Ureidoglycolate hydrolase and a 66-residue minibinder: side-chain changes at the interface

The target is an alphaproteobacterial ureidoglycolate hydrolase.

Target sequence: MARQWYTAGTRCGIQGNVVHVSFKQMRFSPESLTAEAFQPFGKVLEHSGAGRRHMIESNFSQKEEDLRQAIWVSRLPDAAQFPLVIDQLERHPHSHQAFIPLLEKPFLVVCCPDLPDGAPDLAKTRAFIADRGQGVIYRRNVWHAGLRVLAAPAEFVVVMALSDKDDDVLLDLETELLIEGGANREDERI

Starting binder: MDADAIYEVFLEAYPDLRRVPSDPDDPRWRASMFRRARRIARAMGVDASDDEIDALVAGWPAYLRR

This is the structural model for those sequences.
């Protein structure tokens, strides 16, 4: 998958002065979400096409933790605009996190594997488009971006195992992730 | 601090911000705007307080309508 680094520059000035501003960004193109490609990060929620029931094994909590199941519905009233800048990643050390679309709108999934010290390996970021009602389970402690959709409004059932303690680890990125979108891809050349 | 100068950098650096969200008080959107505004101010050499950055974010929808 091709990745590019570039610096954004801008012009700001009074009476001919020009100010250049530079940001570090890594560029990624989304790929189709498949269970095989997503395997390092979790499970894809979709039916196999055979039989009535397709079982997807997942233990949302570890046995030794005092966690309770939590279920809610998140509403996203706006579609993401592409190219999309991601400046924060998140992970949940103690629980898997499931997103199950209620309105079957396509959505963006962005994940990073770990470096040996546990920081996200941004160079190995993967971006996926989930479509046709696919859901995802992020495995516990996987770096991922917050939910974005390609069409709105969208609604998602969210499932986690929670305690009274906060399970959100947030990381502000010094190098931003730039995600090319399908809606704007025809206007861009790589 | 010159808010209009910073807003022009917003338009250049972040094409995905050219539309205001349906709920501009959404905490996740506000937090993202705050981080980006602070990054731009720092890159421009502007020493802006958190309150000044919050004011920039609050003024963004009105700026886009101008």
């Amino acid at each position: 998958m091709a990745r590019q680094w570039y610096t954004a520059g801008t012009r700001c000035g009074i009476q001919g002065n020009v100010v250049h501003v530079s940001f570090k960004q890594m560029r990624f193109s989304p790929e189709s979400l498949t269970a095989e490609a997503f395997q390092p990060f979790g499970k894809v929620l979709e039916h196999s096409g055979a039989g009535r029931r397709h079982m997807i094994e997942s233990n949302f909590s570890q046995k030794e933790e005092d966690l309770r199941q939590a279920i809610w519905v998140s509403r996203l009233p706006d579609a993401a605009q592409f190219p999309l800048v991601i400046d924060q990643l998140e992970r949940h050390p103690h629980s898997h996190q499931a997103f199950i679309p209620l309105l079957e709108k396509p959505f963006l999934v962005v994940c990073c594997p770990d470096l040996p010290d546990g920081a996200p390996d941004l160079a190995k970021t993967r971006a996926f488009i989930a479509d046709r009602g696919q859901g995802v389970i992020y495995r516990r402690n996987v770096w991922h971006a917050g939910l974005r959709v390609l069409a709105a409004p969208a609604e998602f059932v969210v499932v986690m195992a929670l305690s009274d303690k906060d399970d959100d680890v947030l990381l502000d990125l010094e190098t931003e992730l730039l995600i090319e979108g399908g809606a704007n891809r025809e206007d861009e050349r790589i | 601090m010159d808010a209009d100068a910073i807003y022009e950098v917003f338009l250049e650096a972040y094409p995905d911000l050219r539309r205001v969200p349906s709920d501009p008080d959404d905490p996740r959107w506000r937090a993202s705007m705050f981080r980006r505004a602070r990054r731009i101010a720092r890159a421009m050499g502007v020493d802006a307080s958190d309150d000044e950055i919050d004011a920039l974010v609050a003024g963004w929808p009105a700026y886009l309508r101008r």

Every structure and every outcome described here was computed by a model; none was measured in an experiment.

1. The first variant carried Arg35His + Arg36Leu, both in the binder's second helix. In the starting design, the first baseline, Arg35 formed salt bridges with the target's Asp87 and Asp172 and lay against Gln88, while the Arg36 side chain hydrogen-bonded to the backbone of the target's Val85. The pair was predicted to be strongly deleterious, and the baseline stood. The model could not place the variant reliably, so no new contacts can be read. Weaker positive charge opposite two acidic residues is a plausible cause, but the two changes cannot be separated here.

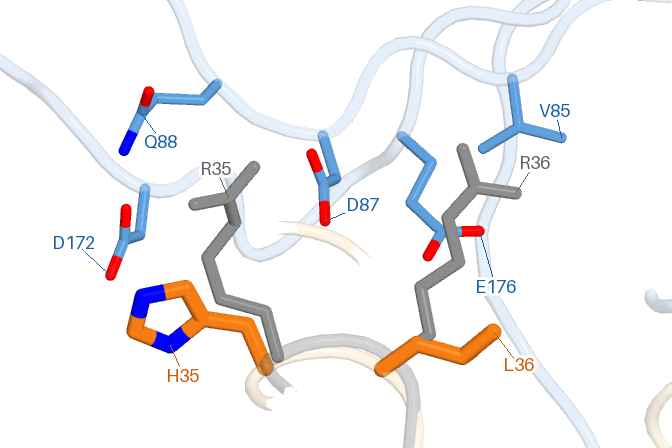
Arg35His + Arg36Leu laid onto the earlier design's pose, with the old side chains gray, the new ones orange and target residues Val85, Asp87, Gln88, Asp172 and Glu176 blue. These views use one predicted model apiece and draw its polar contacts as dashes; the description keeps to bonds found in a majority of the models.

2. Next came Glu12Leu + Arg35Gln. Glu12, in the first helix, made only slight contact with the target's Thr10; Arg35 had the salt bridges to Asp87 and Asp172 just described. This variant was inferior by the score, by a wide margin, and was dropped. Its pose was also unreliable. Glutamine is polar but uncharged, so it could not replace the salt bridges, which may explain much of the drop, although Glu12Leu could have contributed.

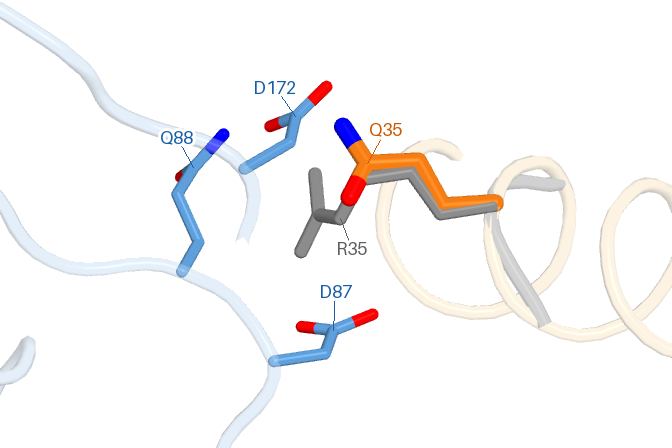
Arg35Gln laid onto the earlier design's pose, with target residues Asp87, Gln88 and Asp172.

3. Arg19Asn + Ser22Arg altered the loop after the first helix. Arg19 rested on the target's Gln81. Ser22 sat against Pro77 and hydrogen-bonded to Asp78 through both its backbone and its side chain. The variant ranked worse, and the baseline was kept. With no dependable pose, the contacts do not say why. An arginine might have been expected to suit Asp78, but its charge did not rescue the pair; its much greater size may have disturbed a close fit.

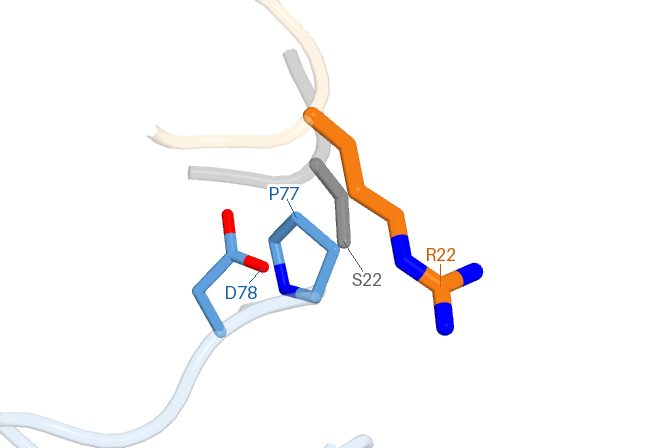
Ser22Arg beside target residues Pro77 and Asp78.

4. Ala13Leu was a single change in the first helix, where the small alanine touched the target's Phe23. The modelled interface improved greatly, and Ala13Leu became part of the new baseline. Leu13 reached both Val21 and Phe23, probably because its larger nonpolar side chain covers more of this greasy strand surface. The binder also shifted in the model, and some contacts were given up: Arg35 with Asp172, Arg36 with Val85, and the Arg39 side chain with the backbone of Leu173.

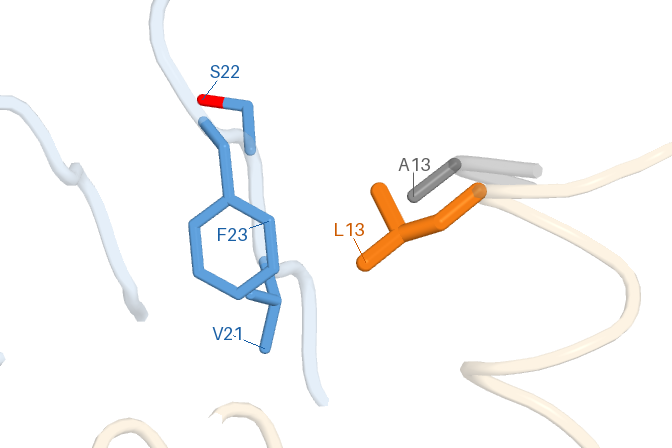
Ala13Leu with target residues Val21, Ser22 and Phe23.

5. Ser22Gln + Ile40Leu was built on that baseline. Ser22 still had its contacts with Pro77 and Asp78, and Ile40, in the second helix, lay against the target's Phe23. Predicted affinity was much lower, and neither change was carried forward. Gln22 kept Pro77 and the backbone hydrogen bond to Asp78 but lost the side-chain one. Leu40 touched Val21 instead of Phe23, and the binder's Tyr14 no longer lay against Glu176. Those losses fit the decline, though they cannot be weighed separately.

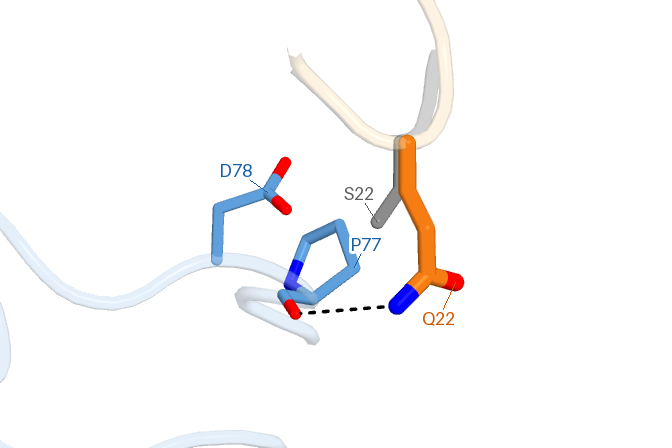
Ser22Gln beside target residues Pro77 and Asp78.

6. Leu11Arg + Ala37Leu changed one residue in each of the two helices, neither with a steady contact to the target. The variant was predicted to be beneficial, and both changes entered the baseline. The new side chains made no steady target contact either. Elsewhere, the binder's Arg36 now lay against Asp87, but also came near the target's Arg148, which has the same charge. The contacts do not clearly explain the gain, nor show which change mattered.

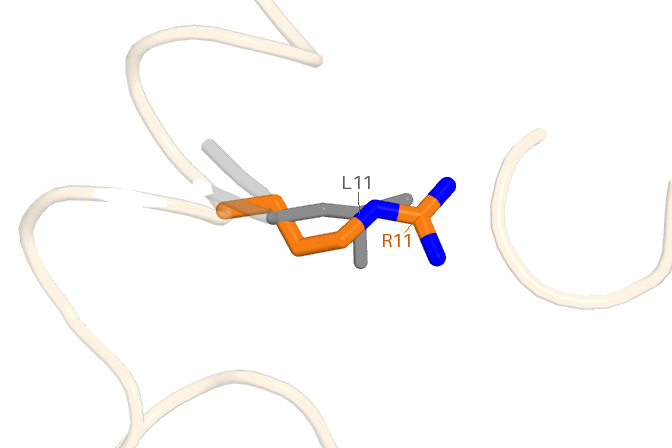
Leu11Arg, with no target residue close enough to be drawn.

7. Arg35Val was tested alone. Arg35 held salt bridges to the target's Asp87 and Asp172 and lay against Gln88. The result was far inferior to the baseline, which stayed in place. No trustworthy pose emerged, but valine has no charge to offer the two aspartates. Since this change came by itself, it shows that losing Arg35 is enough for a large predicted penalty.

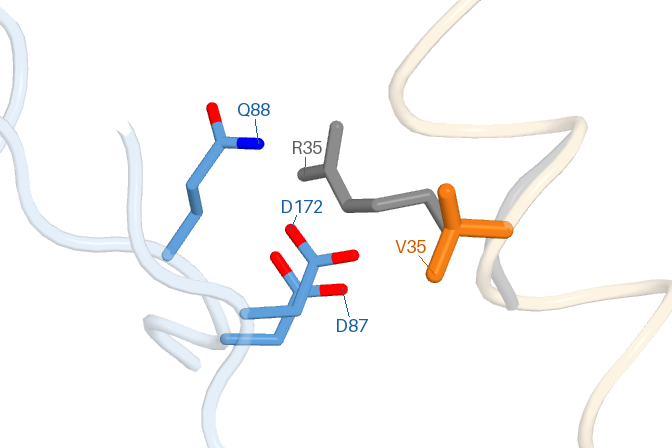
Arg35Val laid onto the earlier design's pose, with target residues Asp87, Gln88 and Asp172.

8. Leu13Arg + Ile40Val changed two nonpolar residues facing the target: Leu13 against Val21 and Phe23, and Ile40 against Phe23. The modelled interface deteriorated sharply, and the baseline was retained. Arg13 gained a hydrogen bond to Thr10 and a salt bridge to Glu176 and still touched Phe23, but left Val21. Val40 kept Phe23. A likely reason is that placing a charge on a largely nonpolar patch cost more than the new polar contacts returned.

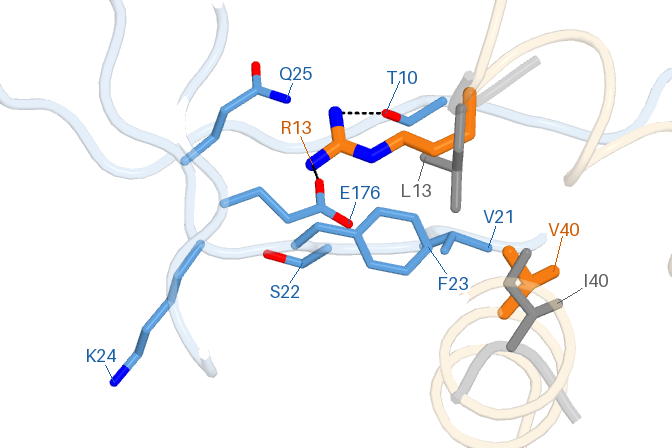
Leu13Arg + Ile40Val with target residues Thr10, Val21, Ser22, Phe23, Lys24, Gln25 and Glu176.

9. Ser22Tyr + Ala43Met paired the loop serine, with its Pro77 and Asp78 contacts, with a second-helix alanine lying against the target's Val21 and Phe23. This variant ranked much worse and was set aside. The model gave no firm pose. Both replacements are considerably bulkier, so crowding is possible, but the contacts cannot confirm it or assign the blame.

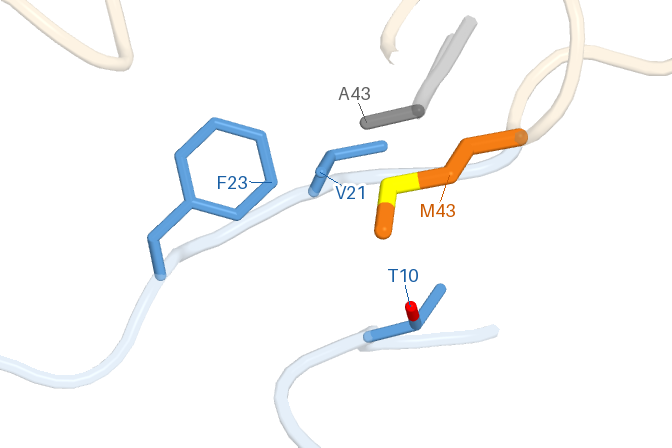
Ala43Met with target residues Thr10, Val21 and Phe23.

10. Arg19Asn was now tried without a partner. Arg19 made only marginal contact with the target's Gln81 and Glu186. The change was predicted to be deleterious, though not drastically, and the arginine stayed. Asn19 retained a faint contact with Gln81 and lost Glu186. Nearby, Asp16 lost Leu84, Ser22 lost Pro77, and the binder's Arg28 lost its salt bridge with Glu90. Asparagine lacks the positive charge that may have favored Arg19 near Glu186.

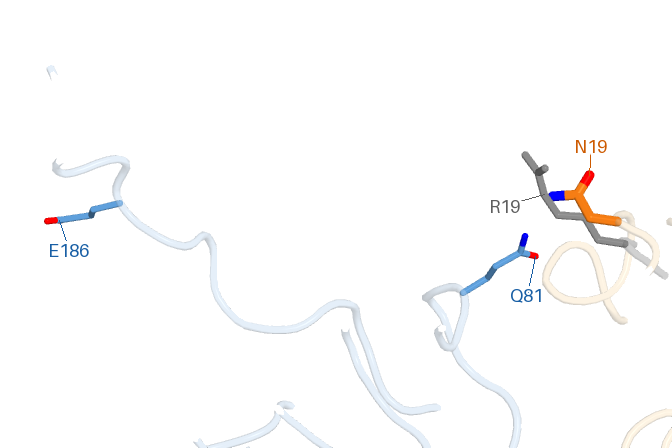
Arg19Asn with target residues Gln81 and Glu186.

11. Tyr14Asn + Ile40Val followed. Tyr14 lay against the target's Val85 and Glu176 and hydrogen-bonded to Glu176; Ile40 touched Phe23. The pair was superior by the score, and both changes joined the baseline. Asn14 made no steady contact, while Val40 kept Phe23. The Asp16 side chain now hydrogen-bonded to the backbone of Val85, and Arg39 lay against Glu176, though no longer against Glu174. Arg36 was also no longer close to the target's Arg148. These rearrangements may have repaid the loss of Tyr14, but the share due to each change is unknown.

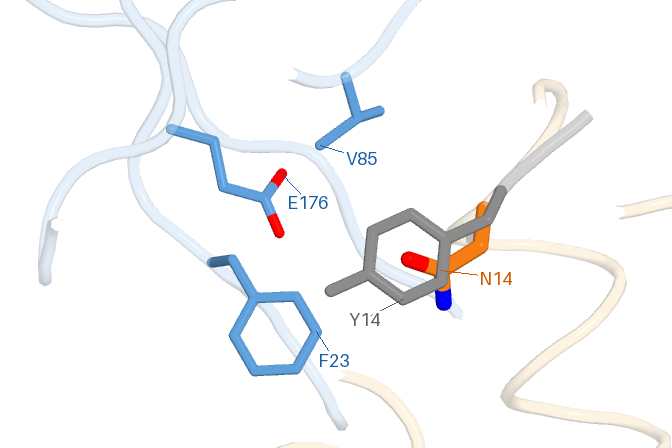
Tyr14Asn with target residues Phe23, Val85 and Glu176.

12. Pro15Thr replaced a loop proline that lay against the target's Pro83 and Val85. Predicted affinity fell heavily, and the baseline was unchanged. Thr15 had no steady contact, and Asp16 lost its packing against Val85. New contacts from Val9 to Val19 and from Ala43 to Val21 did not compensate. The loss of nonpolar contact at Pro83 and Val85 is the simplest explanation.

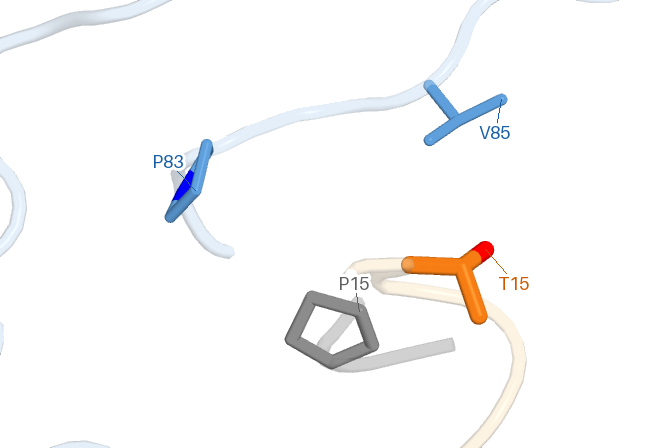
Pro15Thr with target residues Pro83 and Val85.

13. Pro21Asp changed another loop proline, one that only grazed the target's Asp78. The variant was far worse than the baseline and was rejected. Its pose could not be trusted, so any reason is tentative, but a new negative charge near Asp78 would be expected to repel it.

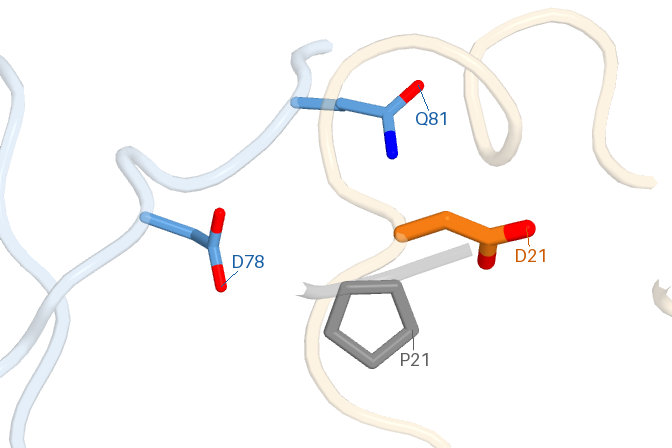
Pro21Asp laid onto the earlier design's pose, with target residues Asp78 and Gln81.

14. Asp23Glu + Arg39Glu joined a loop residue barely in contact with the target's Asp78 to a central second-helix arginine. Arg39 lay against Phe23, formed a salt bridge with Glu176, and used its side chain to hydrogen-bond to the backbone of Glu174. The modelled interface became much worse, and the baseline held. No reliable pose was obtained. Reversing the charge at position 39 would replace attraction to Glu176 with repulsion, a probable cause, although Asp23Glu was also present.

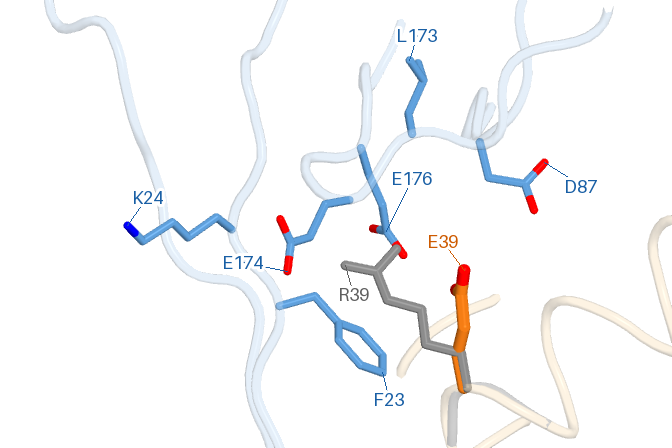
Arg39Glu laid onto the earlier design's pose, with target residues Phe23, Lys24, Asp87, Leu173, Glu174 and Glu176.

15. Arg39Ser tested the same arginine alone, with the same contacts to Phe23, Glu174 and Glu176 at stake. It was predicted to be strongly deleterious, and Arg39 was kept. Again the pose was not dependable. Serine is short and uncharged, so it cannot supply the salt bridge to Glu176; here the large penalty belongs to position 39 alone.

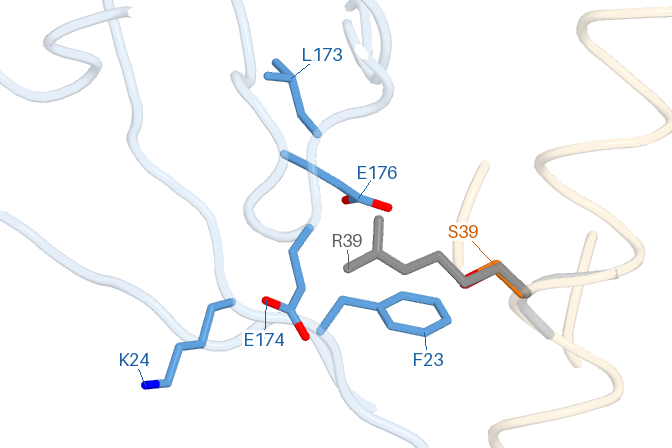
Arg39Ser laid onto the earlier design's pose, with target residues Phe23, Lys24, Leu173, Glu174 and Glu176.

The best design overall was therefore the variant from the eleventh trial. It carries Leu11Arg, Ala13Leu, Tyr14Asn, Ala37Leu and Ile40Val, and ranked far better than the starting design.

Final binder: MDADAIYEVFRELNPDLRRVPSDPDDPRWRASMFRRLRRVARAMGVDASDDEIDALVAGWPAYLRR

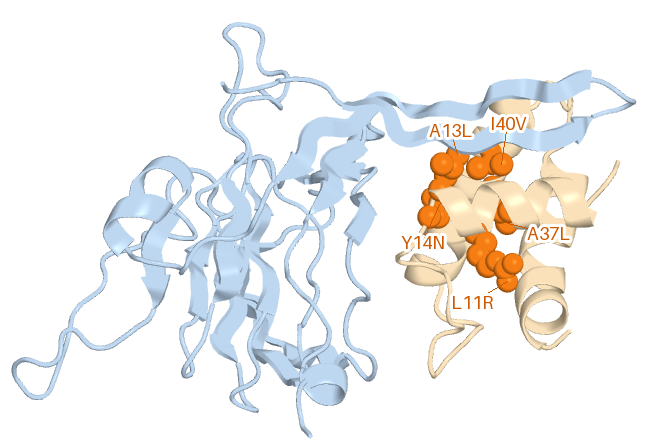
The whole final complex, with the target pale blue, the binder pale orange and the side chains that differ from the start shown as orange spheres.

For this target, the predictions favor a nonpolar center flanked by positive charge. Position 13 calls for a medium-sized nonpolar side chain against Val21 and Phe23: leucine was much better than alanine, and arginine did badly, though alongside another change. Position 40 accepts valine against Phe23. Positions 35 and 39 should stay arginine, facing Asp87 and Glu176 respectively; each failed when replaced alone. Arg36 also pairs with Asp87 in the final model, but was changed only together with Arg35.

In the loop, Pro15 should remain to cover Pro83 and Val85, Pro21 should not become acidic, and Arg19 is modestly preferred over asparagine. Ser22 is best left small and polar beside Pro77 and Asp78; arginine, glutamine and tyrosine all came with declines, but never alone. Tyr14 appears dispensable in combination with Ile40Val. The main things to avoid are removing positive charge opposite the target's acidic residues, placing charge in the nonpolar center, and assuming that a new hydrogen bond or salt bridge will repay lost nonpolar contact.